# Side-chain substitutions in an antibody Fv against a SnoaL-like protein

A proline in a loop of the target marked one side of the binding site, where side chains from the antibody's CDR-H2 gathered around its ring. The target was a SnoaL-like domain-containing protein from Sphingomonadales, and the sequence used may represent a single domain. All structures and binding outcomes described here were predicted by computation, and none was measured.

Target sequence: MSAEAALRRTAERYALGADRRDKTLWREVLADDVEITGPGFAIVGREANLGSIDHLAHAFKATRHVVHDQDVTVEGDTARGETRSTAEHRMTGPDGRDLLLVWAIRYQDCWRREGESWKFTRRALIVDWEELRPVGDVGGGAA

Starting Fv: VH: QVQLVQSGAEVKKPGASVKVSCKASGYTLISPEMHWVRQAPGQGLEWMGYILLTLDLAKYNEKFKGKATMTSDTSASTAYMELSSLRSDDTAVYYCARAIPLFQPLDYWGQGTTVTVSS VL: DIVMTQSPSTLSASVGDRVTITCKASQSISMYLAWYQQKPGKAPKLLISDGSTLQSGVPSRFSGSGSGTEFTLTISSLQPDDFATYFCQQYDSYPYTFGQGTKLEIK

Binder residues carry the prefix VH or VL and are numbered sequentially along each chain, not by an antibody scheme. Residues without a prefix belong to the target. Each mutant was built on, and compared with, the best design up to that point, called the template.

In the starting model, VH Y50, VH L52, VH L57 and VH K59 surrounded the loop proline, P94. CDR-H3 and the VL loops met the target helix bearing H55, H58 and A59.

## The P94 loop and the histidine-bearing helix

The first mutant combined VH L55Y and VH L57F. The original VH L55 lay against L99 and L132, and VH L57 against P94. The pair left the predicted hold on the target looser than the template's. VH Y55 hydrogen-bonded to the backbone of L132 but lost L99, while VH F57 spread across P94, R97, L99 and L132. Aromatic bulk may have suited this surface poorly, although the result did not separate the two substitutions.

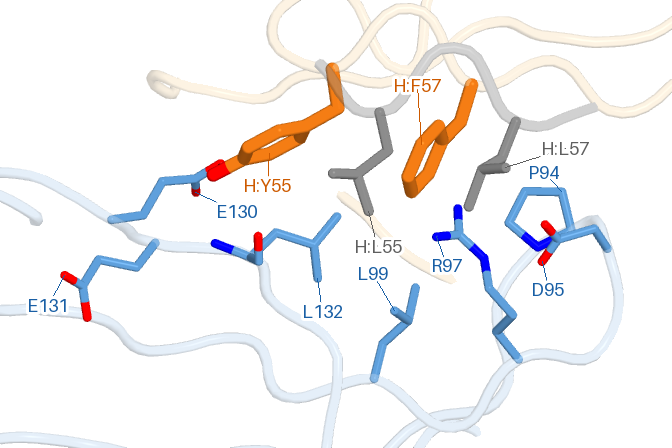
VH L55Y and VH L57F near P94, R97, L99 and L132, with old side chains in gray, new ones in orange and target residues in blue. Only one of the repeated predictions is pictured each time, with dashes for its possible hydrogen bonds; the text follows the consensus of the predictions, so the two can differ.

VH F103M and VL Y32N replaced two rings at the helix, the phenylalanine touching H58 and the tyrosine touching both H55 and H58. Put simply, this mutant was predicted to stick less tightly. VH M103 only grazed H58, and VL N32 kept H58 but lost H55. A new contact between VH L29 and P39 did not compensate. Reduced packing against the histidines was a plausible cause, with neither substitution singled out.

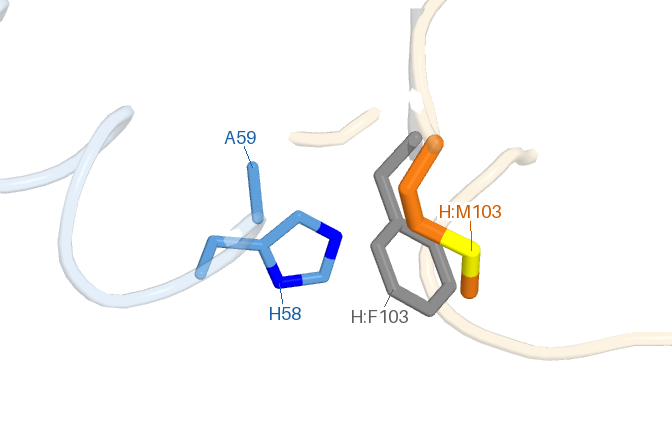
VH F103M beside target H58 and A59.

VH Y50A was paired with VH L102D. The tyrosine had rested on P94, and the leucine on A59, F60 and M91. The expected effect on affinity was strongly detrimental. No reliable bound arrangement emerged, so new contacts could not be assigned. Placing a carboxylate against a nonpolar patch is generally costly, as is removing an aromatic ring from a proline, and either or both could have been responsible.

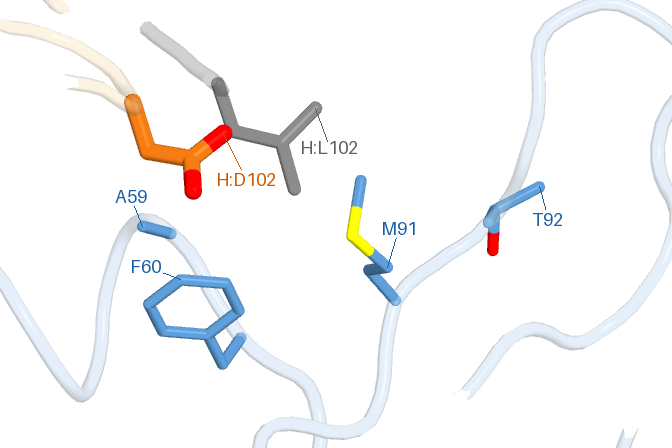
VH L102D with target A59, F60, M91 and T92.

VH L57F was then tested alone, replacing the leucine that touched P94. Swapped into the template, it severely impaired predicted binding. The phenylalanine reached M91, P94, L99 and L132, but the binder shifted on the target. VH Y50 and VH L52 lost P94, and VH L55 lost L99, although VH T54 gained a hydrogen bond to E130. The ring apparently won its contacts at its neighbors' expense. The penalty had been smaller alongside VH L55Y, suggesting that the two positions influenced each other.

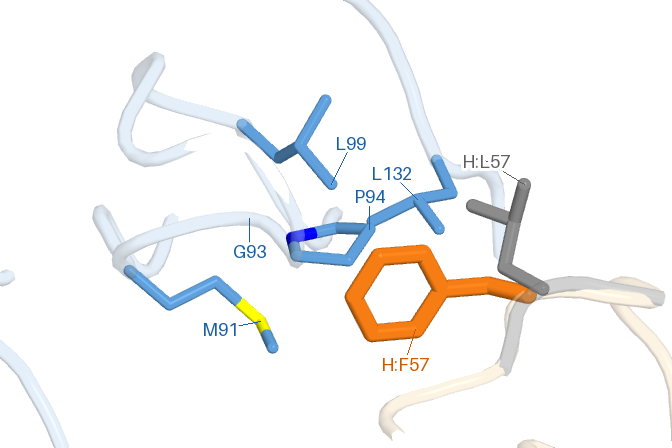
VH L57F among M91, P94, L99 and L132, with the old binder superimposed on the new pose.

## Around P39, E130 and the P94 loop

VH F103I exchanged the ring lying against H58 for a branched aliphatic side chain. It left the modelled grip about as it was. The isoleucine made only glancing contact with P39 and H55, while the backbone of VH L102 gained a hydrogen bond to H55. That bond may have offset the lost packing, and an aromatic ring did not appear essential here.

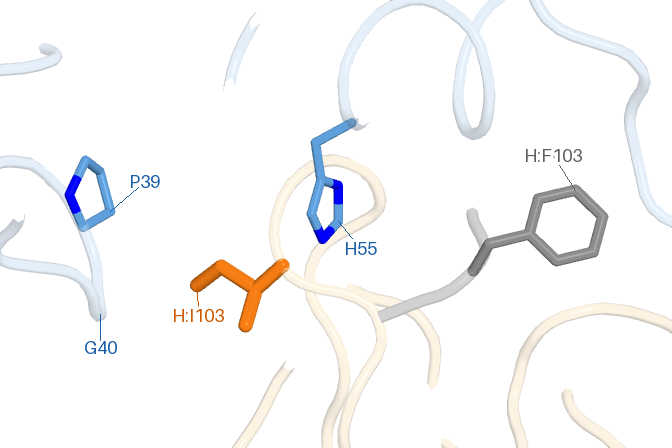
VH F103I near P39, G40 and H55, with the old binder superimposed on the new pose.

The next mutant carried VH I30K and VH L57K, replacing an isoleucine that brushed E130 and the leucine on P94. In short, it was expected to stick much as before. VH K30 packed against E130 and formed a backbone hydrogen bond with it, while VH K57 lay against D95 instead of P94. Both lysines reached acidic residues, yet neither showed a salt bridge, which may explain why the opposite charges brought no net benefit.

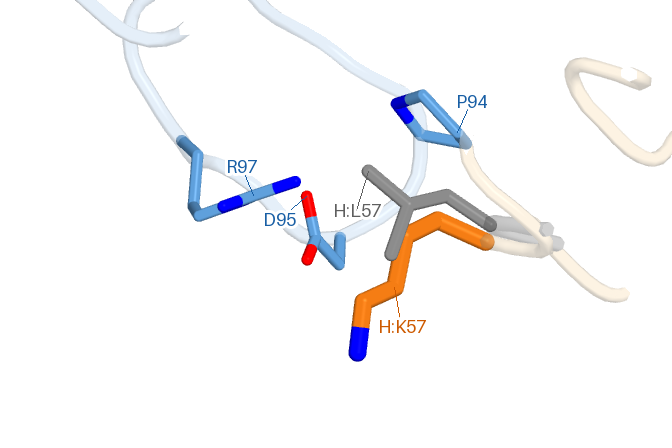
VH L57K beside target P94, D95 and R97.

VH I100V shortened a side chain that only just reached P39. No appreciable effect on affinity was predicted. The valine skimmed P39 and W103 of the target, so one marginal contact had probably been traded for another of similar value.

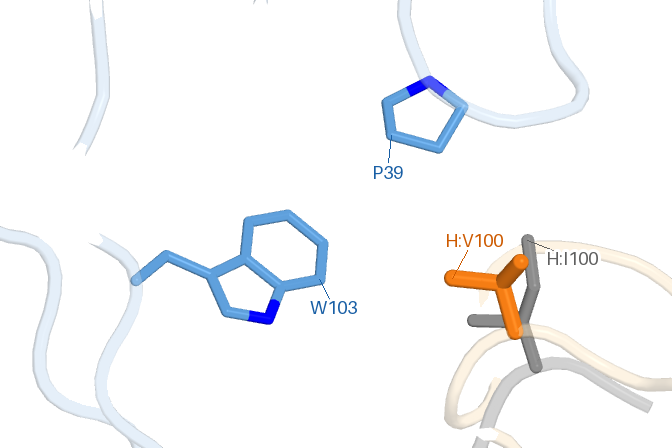
VH I100V with target P39 and W103.

VH L57Y put a phenol in place of the leucine on P94. Introduced into the template, it impaired computed binding. The tyrosine packed against P94 and L99 and hydrogen-bonded to R97, so its contacts alone did not explain the loss. Together with the phenylalanine mutants, it suggested that a rigid ring was harder to accommodate here than leucine or flexible lysine. The starting design remained the template.

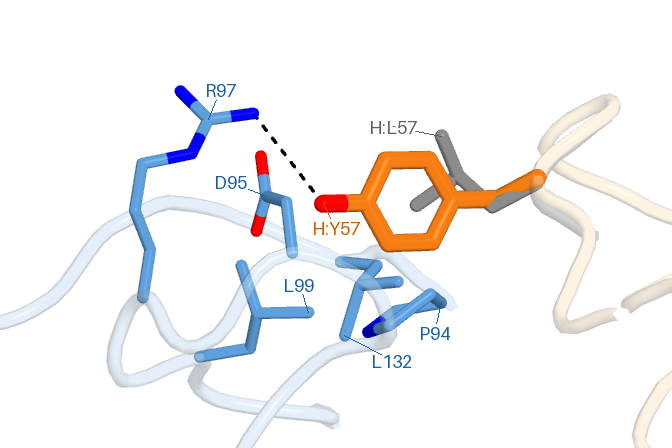
VH L57Y near P94, R97 and L99, with the old binder superimposed on the new pose.

VH P105Y replaced a CDR-H3 proline that had no consistent contact with the target. It left the predicted hold tighter, and this mutant became the template. The tyrosine itself merely brushed G40, but contacts appeared elsewhere: VH L29 with P39, VH P101 with F60, and a backbone hydrogen bond from VH L102 to H55. The benefit was probably indirect, perhaps because removing proline's backbone constraint let the loop settle against the target.

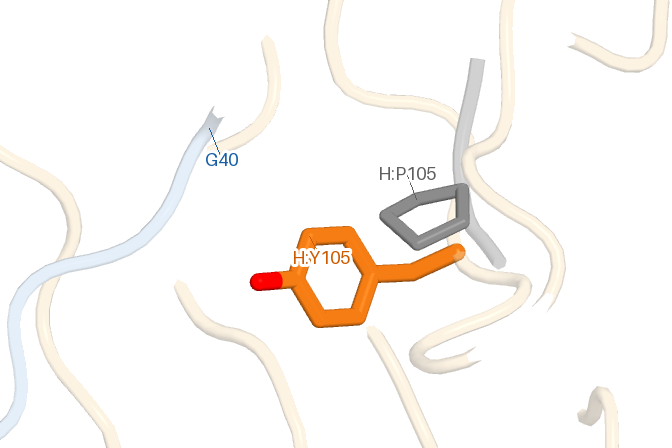
VH P105Y beside target G40.

VH L57A was combined with VL D92N. In the new template, the leucine touched P94 and D95, and the aspartate made a backbone hydrogen bond with H58. Put simply, the binder was predicted to stick about as well as before, and the pair was not kept. VH A57 retained only D95, while VL N92 preserved the bond to H58. The leucine's contact with P94 thus seemed dispensable, and the backbone bond apparently needed no negative charge.

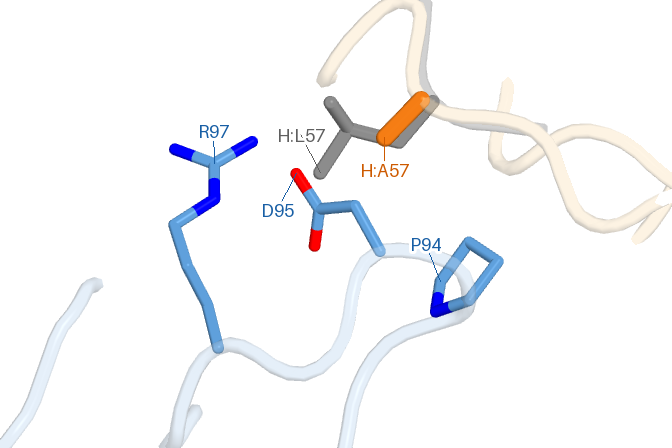
VH L57A near target P94, D95 and R97.

VH I30L altered a residue that by then packed against E130 and E131 and formed a backbone hydrogen bond with E130. Essentially no effect on affinity was expected, and the template stood. The leucine kept both interactions with E130 but lost E131, and neighboring VH L29 lost P39, V127 and E130. Those packing contacts may have contributed little. The backbone bond had now appeared with isoleucine, lysine and leucine alike.

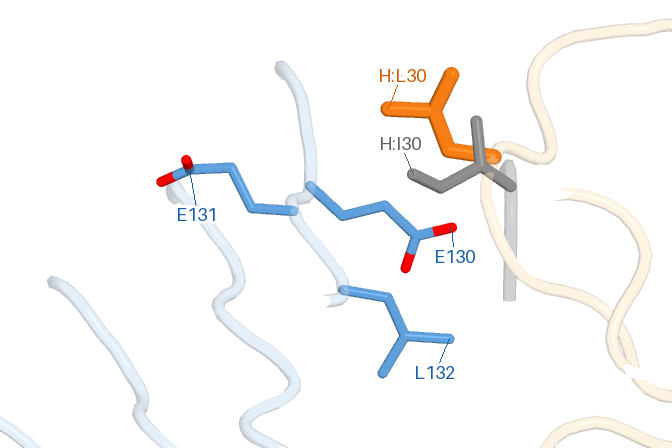
VH I30L beside target E130, E131 and L132.

## The helix face and the F60 patch

VL Y32W replaced a tyrosine that lay against H55 and H58 and hydrogen-bonded to the backbone of D54. Swapped into the template, it boosted predicted binding and was carried forward. The tryptophan packed across D54, H55 and H58, and VH P101 gained contact with target L101. The tyrosine's hydrogen bond disappeared, as did the bond from VH L102 to H55 and the packing of VL M31 and VL D50 on H55. Broad coverage of the helix by the indole probably outweighed these losses, consistent with the weaker prediction for the mutant containing the small VL N32.

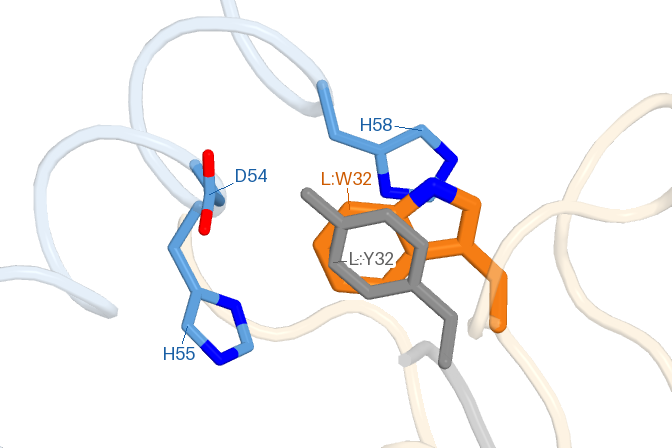
VL Y32W against target D54, H55 and H58.

VH I100M and VH Q104K were introduced together. The isoleucine had made slight contact with P39, and the glutamine with H58 and A59. The pair left the modelled hold tighter, and both entered the template. VH M100 now packed against P39 and VH K104 against H58 and A59, although VH P101 lost M91. Longer, flexible side chains appeared to close gaps at both positions, but their separate contributions were unknown.

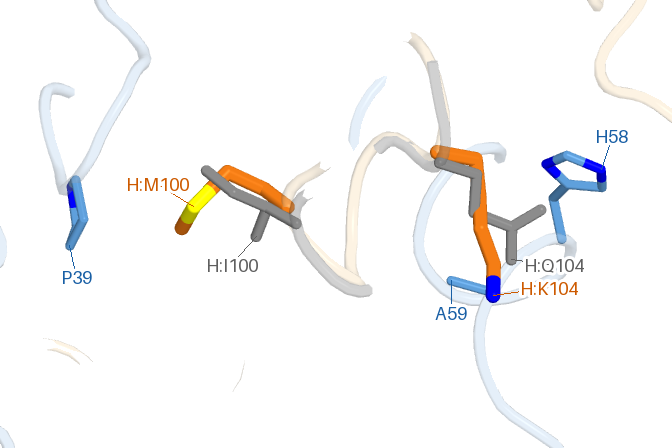
VH I100M and VH Q104K with target P39, H58 and A59.

VH P101I replaced the CDR-H3 proline that rested on target F60 and L101. In plain terms, the mutant was predicted to stick about as tightly as the template, and it was not adopted. The isoleucine kept both partners and added M91, while VH S31 lost target L101. The gain and loss may have cancelled out.

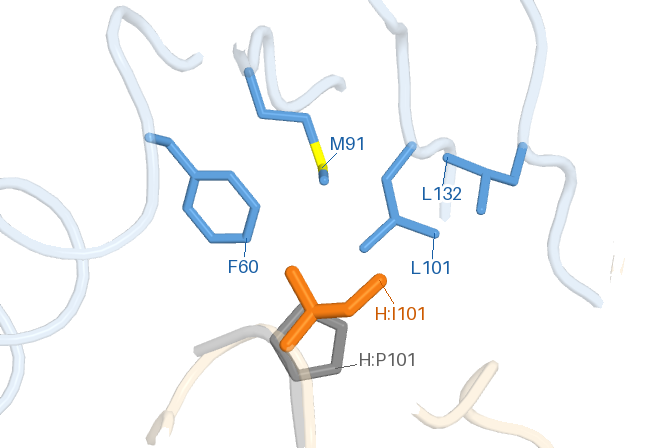
VH P101I among target F60, M91, L101 and L132.

## The interface as a whole

The best design carried VH I100M, VH Q104K, VH P105Y and VL Y32W. Its predicted binding was far better than that of the starting Fv, and its interface was modelled with confidence.

Final Fv: VH: QVQLVQSGAEVKKPGASVKVSCKASGYTLISPEMHWVRQAPGQGLEWMGYILLTLDLAKYNEKFKGKATMTSDTSASTAYMELSSLRSDDTAVYYCARAMPLFKYLDYWGQGTTVTVSS VL: DIVMTQSPSTLSASVGDRVTITCKASQSISMWLAWYQQKPGKAPKLLISDGSTLQSGVPSRFSGSGSGTEFTLTISSLQPDDFATYFCQQYDSYPYTFGQGTKLEIK

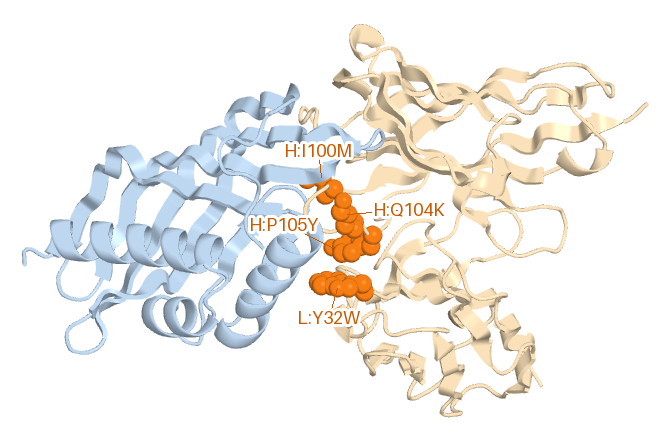
The final complex, with the target in pale blue, the binder in pale orange and side chains that differ from the start as orange spheres.

At the target helix, the predictions favored broad packing. A large aromatic at VL 32 covered D54, H55 and H58, supported by a hydrogen bond from VL D50 to H55 and backbone bonds from VL Y91 and VL D92 to H58. In CDR-H3, they favored tyrosine over proline at VH 105 and, as a pair, long flexible side chains at VH 100 and VH 104 that reached P39 and the helix. Nonpolar residues at VH 101 and VH 102 covered the F60 patch, while VH 103 accepted either phenylalanine or isoleucine.

Elsewhere, the predictions favored preserving the CDR-H1 hydrogen bonds to E130, the packing of VH Y50 and VH L52 around P94, and that of VH L55 on L99 and L132. They disfavored an aromatic ring at VH 57, the joint loss of the rings at VH 103 and VL 32, and an acidic VH 102 combined with a truncated VH 50. Extra contacts from one side chain were not enough to improve predicted binding, least of all when they drew neighboring residues away from P94.